User: A phenylalanine on a loop marks one end of the binding site on this eukaryotic Arf family GTPase. How does my 65-residue minibinder sit there?

Target: MGQAFSFGNIFSKLWGTNKEIRILILGLDGAGKTTILYRLQMGEVVTTKPTIGFNVETLKYKNITLNIWDLGGQTSIRPYWRCYYSNTSAVIFVVDSTDKDRIDTACKELHQMLKEEELQDSALLVFANKQDQPGAMTAAEVSQALSLTDLKDRSWSIVASSAIKGEGLTEGLDWLMDVIKDEQL

Starting design: QSIREEYREFYRAYERERERIADRIREAIEAGDEEGLEELLRILDALNRRFRQRKKRFKELAAAQ

Structure prediction before any mutation:
Amino acid sequence: MGQAFSFGNIFSKLWGTNKEIRILILGLDGAGKTTILYRLQMGEVVTTKPTIGFNVETLKYKNITLNIWDLGGQTSIRPYWRCYYSNTSAVIFVVDSTDKDRIDTACKELHQMLKEEELQDSALLVFANKQDQPGAMTAAEVSQALSLTDLKDRSWSIVASSAIKGEGLTEGLDWLMDVIKDEQL
Amino acid sequence: QSIREEYREFYRAYERERERIADRIREAIEAGDEEGLEELLRILDALNRRFRQRKKRFKELAAAQ
């Protein structure tokens, strides 16, 4: 790991705005969210906490707050997740592109979440992750499986990525930062 | 104090209250306290409505400049 300044490079477009920014990093368990966190935290591996139950991981860096949790699981904990939707600038939805068995579940969870009133103004970035693995769906295939073209009045993008190789992350995040940069407040 | 600085102070106060409510919601779910959970969700909804209303006002003031 030689890129100790990943936060500095990726989020630099937002520092001059002085805005308070909340970004959610979501997806089913095993999609690679913690590996993406590692790349964002200057290369240090974040010890994965069990995502069962109420564990919402929070990372703060200057004016940016990241909240991370696994979608799916017990319905009883979903009221707790509602605490984190208000004033969210963007959702990063991470998909295991090799997990064809659960892509329909990911689609259901994504669209259900996006119906939340508090998330109506958020941008959506999808990482079609694990592209380094054999048999991975292409970004186009993931987009179709997630029905992303059904999204109305929302800025969204999908990027092929391999979090473990560090590929695609900068491209996706640059797009997202540009979208957030144009927001008021 | 500028409109953005006032908004930041307002935002931080909202964040603190949201975190307090989140902790209480977690506790209510863990205890199986359905009545308490319903009350906390009403409190959360009220907090979020007040936040949206005030944020809209800040946006209007910022746009007037």

Advisor: It lays two helices across the site. The end of helix 1 covers that phenylalanine, target F54, and nearby Y80, while its beginning reaches target N18, E20 and L185. Helix 2 rests leucines on target P79 and C83 and forms salt bridges with target R82, E117 and E118. All the structures and outcomes here are computed predictions about the interface, not measurements.

User: What does E38R do in helix 2?

Advisor: The candidate ranks lower, so the starting design stays. Neither side chain holds a steady contact with the target. Binder R26 and I29 lose target F54, so the charge reversal may act indirectly, but the local contacts do not explain it.

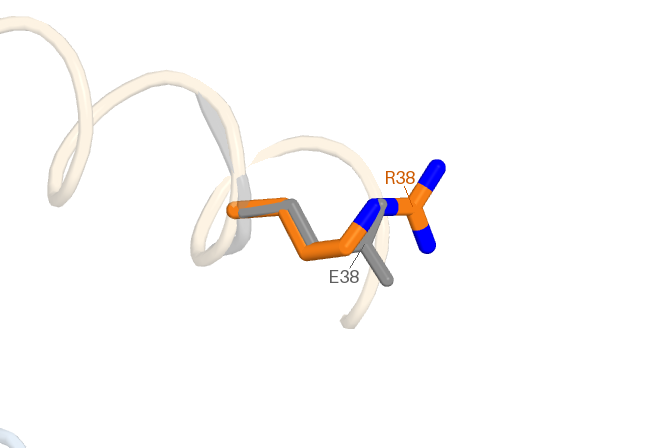
E38R has no target residue near enough to draw; close-ups show the old side chain in gray, the new one in orange and target residues in blue. The close-ups each come from a single predicted structure, whose polar contacts are dashed; the discussion ignores those that don't recur across predictions.

User: What about R8N with Y14W, both in helix 1?

Advisor: This candidate ranks higher and becomes the best design so far. Binder N8 hydrogen-bonds to the backbone of target N18 and lies against E20, the same partners the arginine has. Binder W14 trades the tyrosine's hydrogen bond to target S86 for packing against S86 and N87. The broader ring may cover that loop better, though either change could be responsible.

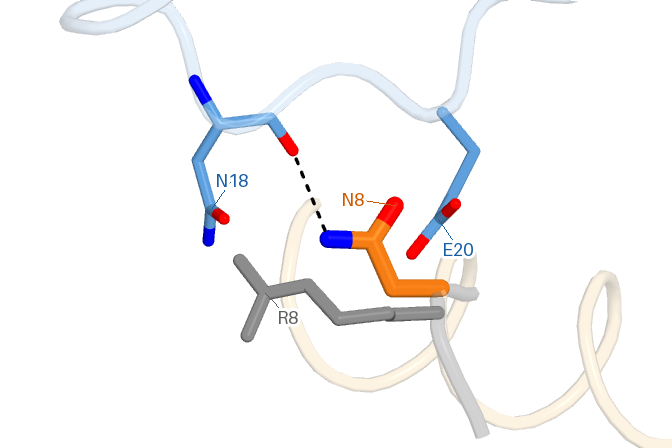
R8N is shown with target N18 and E20.

User: Keeping those, what if I add R4H and E19V?

Advisor: The predicted effect is strongly negative, and both are dropped. Early in helix 1, R4 reaches target K19, L185 and the backbone of Q184, whereas histidine keeps only L185. Binder E19 just grazes target Y84, and valine has no steady partner. Losing arginine's reach is a plausible cause, but contacts with target F54 disappear too.

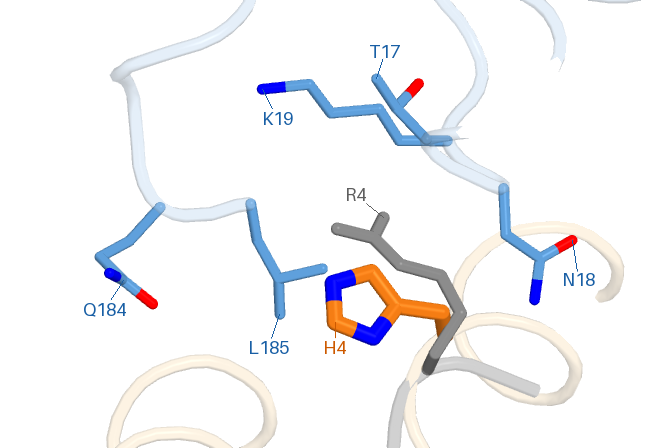
R4H is shown among target T17, N18, K19, Q184 and L185.

User: How do R26S and E30V fare, late in helix 1?

Advisor: The ranking is about the same, so neither is kept. Both positions leave target F54, as does binder I29. In exchange, serine hydrogen-bonds to the backbone of target P50 while staying on Y80, valine meets target T51, and binder I29 finds target I77. These new neighbors may compensate.

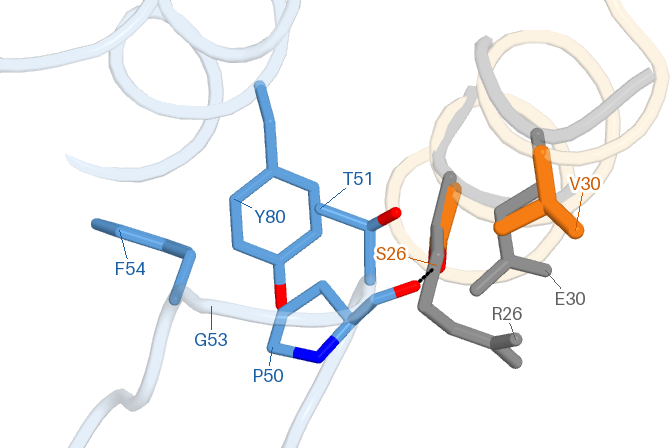
R26S and E30V appear with target P50, T51, G53, F54 and Y80.

User: And A62L, near the end of helix 2?

Advisor: The predicted effect is neutral, and alanine stays. Leucine rests on target L185, where alanine only brushes Q184, while binder R4 loses target K19. Extra hydrophobic surface at this edge seems to add little.

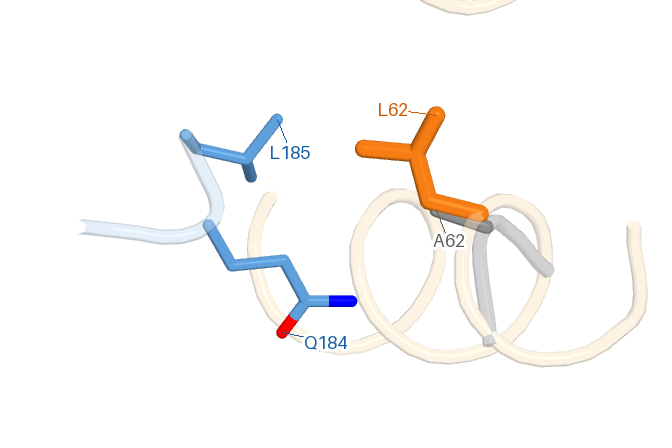
A62L is shown beside target Q184 and L185.

User: What happens with I29A and E38M?

Advisor: The candidate is a much poorer predicted binder and is set aside. Binder I29 lies against target F54, while alanine has no steady contact, and position 38 still has no partner. Binder R18 also loses target C83 and Y84. Removing hydrophobic bulk beside an aromatic ring could be costly, although the changes are not separated.

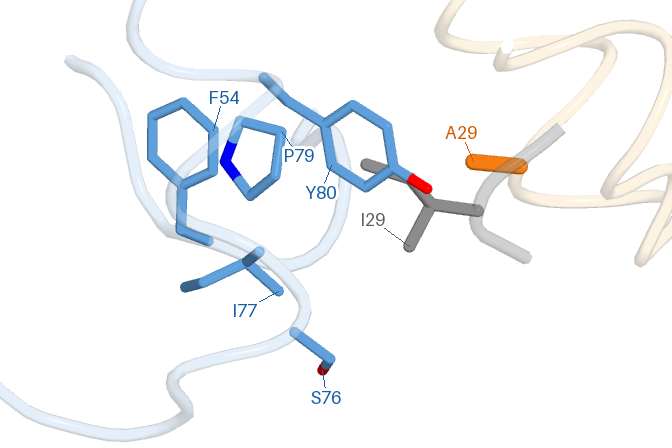
I29A appears with target F54, S76, I77, P79 and Y80.

User: Suppose I combine W14Y and F51S?

Advisor: That ranks lower, so binder W14 and F51 remain. Tyrosine regains its hydrogen bond to target S86 but gives up N87. On helix 2, serine replaces the phenyl ring's packing against target N87 with a hydrogen bond. This loop may prefer broad nonpolar cover, since new hydrogen bonds must compete with water.

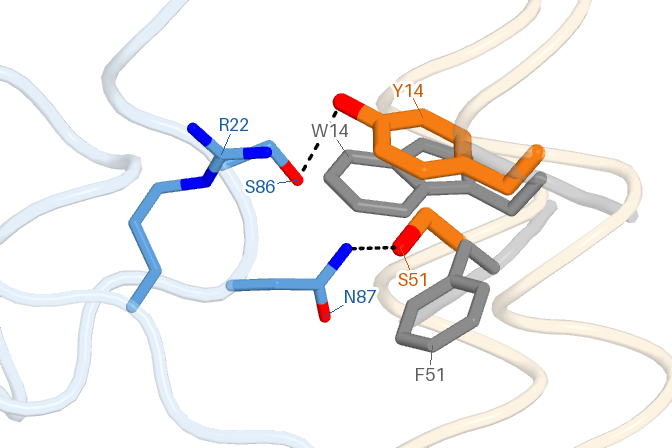
W14Y and F51S are shown with target R22, S86 and N87.

User: What about R4A with I29M?

Advisor: It ranks far lower, and neither change is kept. Alanine loses all of the arginine's contacts with target K19, Q184 and L185. Methionine settles among target I52, I77 and Y80 instead of on F54, which binder R26 and E30 also leave. Both ends of the interface change, so either could account for the drop.

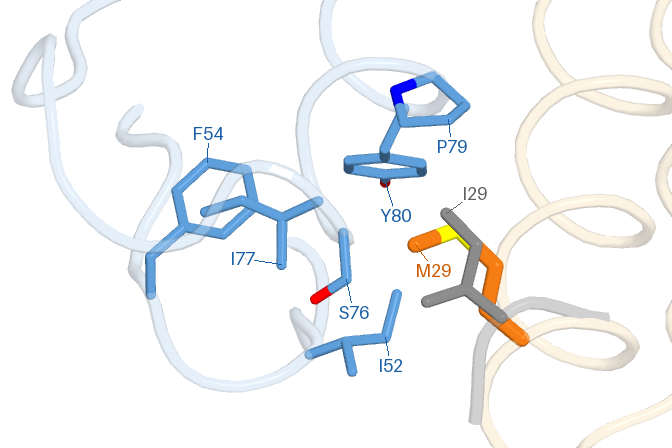
I29M is shown with target I52, F54, S76, I77, P79 and Y80.

User: What does A22V do, in the middle of helix 1?

Advisor: Its predicted effect is negative, so alanine stays. Both side chains touch target C83, but with valine, binder R18 loses target C83 and Y84, and binder R26 loses target F54. A branched residue may be too bulky where the helix approaches so closely.

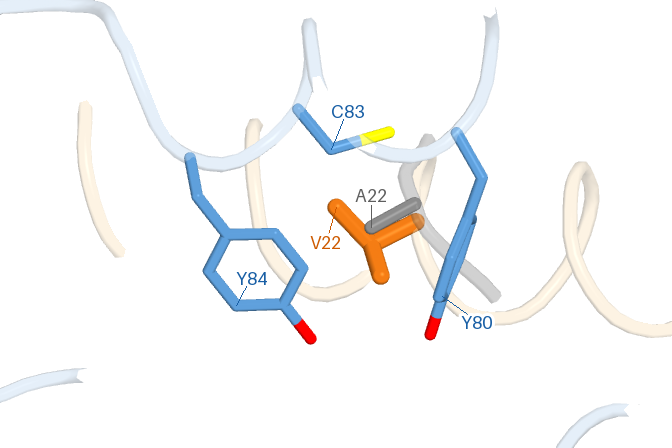
A22V appears beside target Y80, C83 and Y84.

User: And I25V, one turn along?

Advisor: This is a better predicted binder and becomes the best design so far, carrying N8 and W14 with it. Valine keeps isoleucine's contact with target Y80 and adds C83. Binder R18 gains a hydrogen bond to the backbone of target C83, and binder R26 reaches target T51. Trimming one carbon may let the helix settle more snugly.

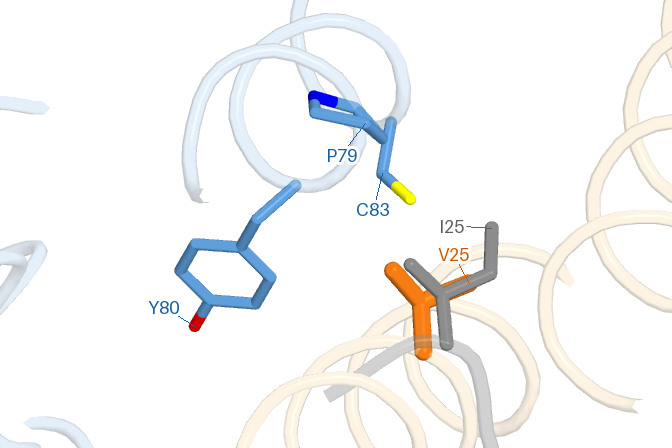
I25V is shown with target P79, Y80 and C83.

User: From there, what does L37Q do?

Advisor: The ranking hardly moves, and leucine is retained. On helix 2, leucine rests against target P79, which glutamine only skims. Binder V25 picks up that proline, perhaps making up the difference.

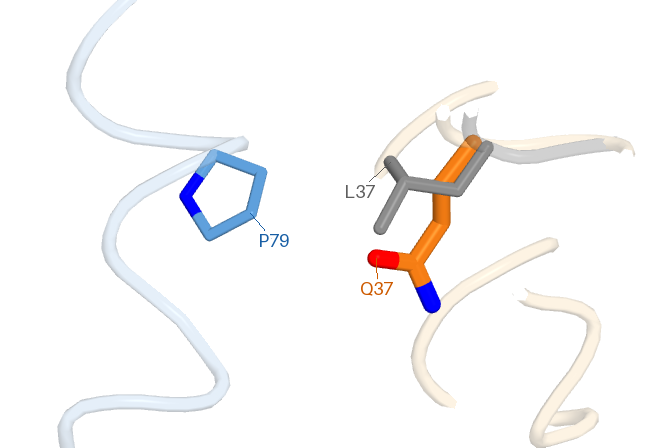
L37Q is shown next to target P79.

User: How about Y7Q together with N8H?

Advisor: The candidate ranks lower and is not kept. Glutamine loses the tyrosine's contact with target L185. Histidine loses the asparagine's hydrogen bond to the target N18 backbone and scarcely reaches E20. Binder R4 also lets go of its partners, suggesting that the pair loosens the beginning of helix 1.

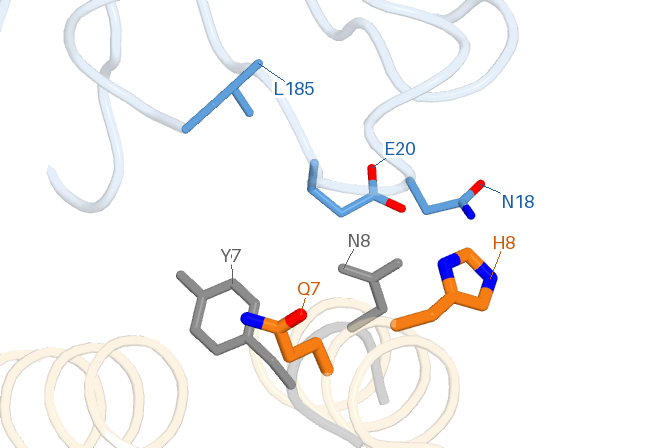
N8H and Y7Q appear with target N18, E20 and L185.

User: What if helix 2 takes L37M and F51M?

Advisor: Predicted binding is about the same, so neither carries forward. Binder M37 touches target P79 and binder M51 touches target N87, just as the original residues do. Methionine seems an adequate nonpolar substitute, so position 51 may not need a ring.

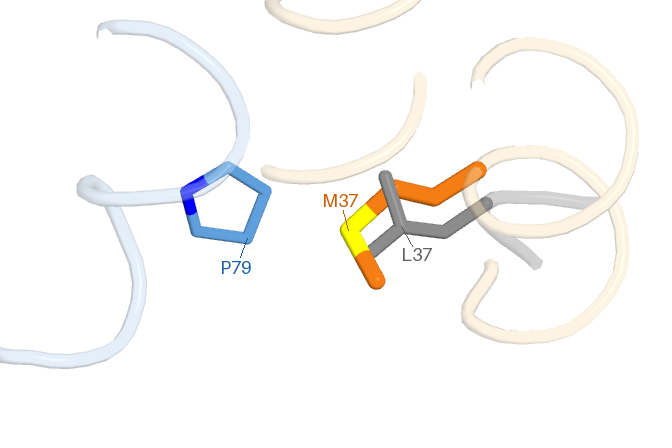
L37M is shown beside target P79.

User: And L37H alone?

Advisor: It ranks about level, and leucine stays. Histidine takes over the contact with target P79. With glutamine and methionine also tolerated, binder position 37 appears undemanding.

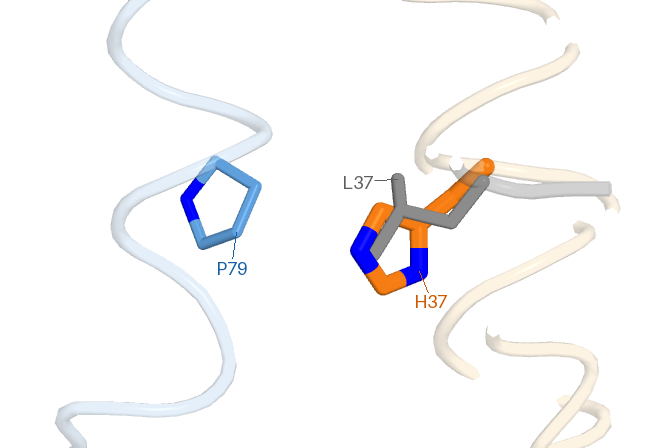
L37H appears with target P79.

User: What does R26L do?

Advisor: The predicted effect is neutral, so arginine remains. Binder R26 stretches along target K49, T51, F54 and Y80, while leucine keeps only T51 and Y80. Binder E19 gains a salt bridge with target K49, and binder I29 reaches target I77, which may offset the loss.

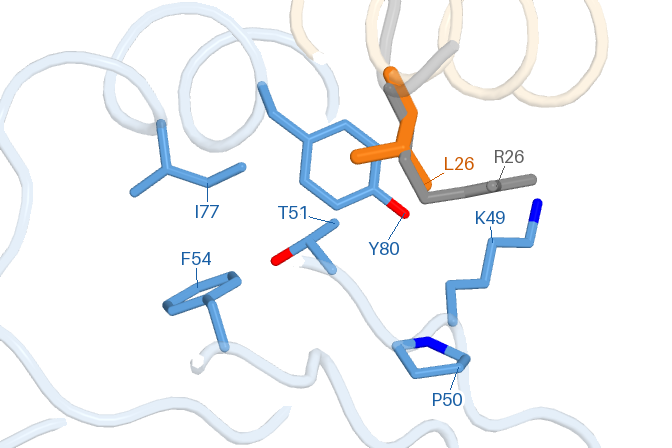
R26L is shown with target K49, P50, T51, F54, I77 and Y80.

User: How do A22V and I29A behave together?

Advisor: They give a poorer predicted binder and are dropped. Valine keeps target C83 but loses Y84, and alanine at 29 touches target I52 instead of F54 and Y80. A22V alone ranks lower in the earlier design, so the share due to I29A is uncertain.

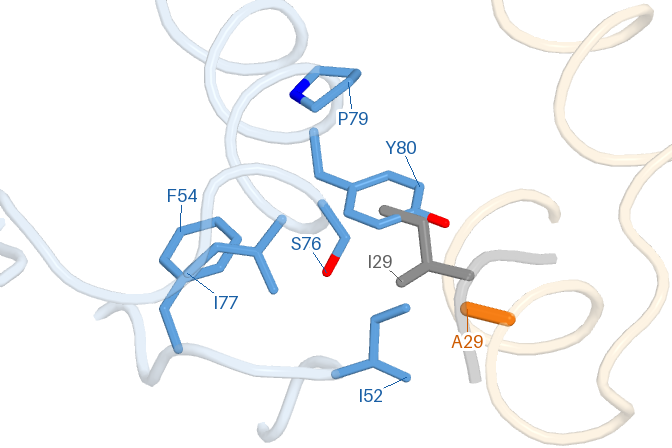
I29A is shown among target I52, F54, S76, I77, P79 and Y80.

User: What about R12D with R26L?

Advisor: This candidate ranks lower and is not adopted. Aspartate removes the salt bridge from helix 1 to target E20, binder L26 touches only target Y80, and binder R4 loses its partners. Since R26L alone is neutral, R12D is the likely cause, plausibly because it swaps an attractive charge near target E20 for a repulsive one.

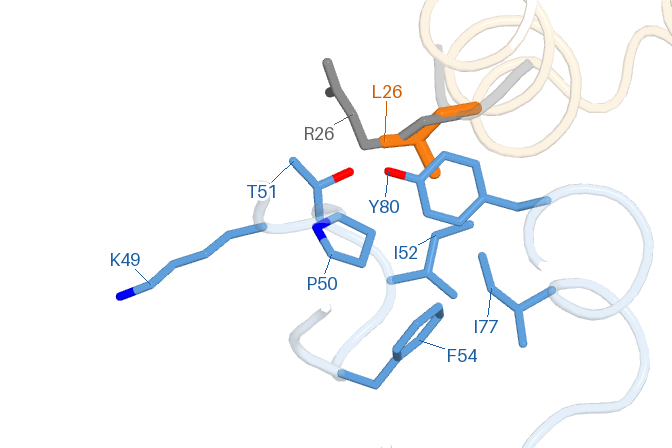
R26L appears with target K49, P50, T51, I52, F54, I77 and Y80.

User: Which design is best overall?

Advisor: The one carrying R8N, Y14W and I25V. It ranks far higher than the start, and its interface is predicted with confidence.

Final design: QSIREEYNEFYRAWERERERIADRVREAIEAGDEEGLEELLRILDALNRRFRQRKKRFKELAAAQ

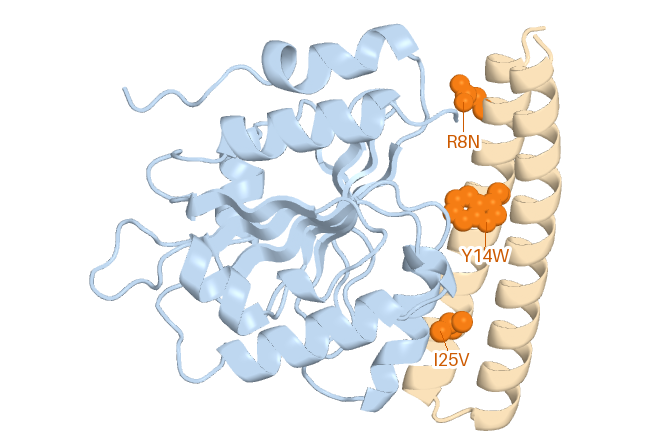
The whole final complex shows the target in pale blue and the binder in pale orange, with side chains that differ from the start as orange spheres.

User: So what does this target want from a binder?

Advisor: In the center, the predictions favor small nonpolar side chains against target Y80, C83 and Y84: alanine at binder position 22 and valine at 25. Single changes support both choices.

The other preferences rest mostly on paired changes and are less certain. Early in helix 1, they are a long arginine at 4 and an aromatic residue at 7 for the target's tail around L185, asparagine at 8 for the target N18 backbone, and a positive charge at 12 opposite target E20. Tryptophan at 14 and a sizable nonpolar residue at 51 suit the target's S86 and N87 loop, and isoleucine at 29 suits target F54 and Y80.

Binder positions 26, 30, 37 and 62 tolerate the changes tried, and contact with target F54 can sometimes be traded for its neighbors. The predictions argue against added bulk at 22 or 25, arginine at 38 and an acid at 12, and more tentatively against shortening 4 or 29 or placing a small polar residue at 51.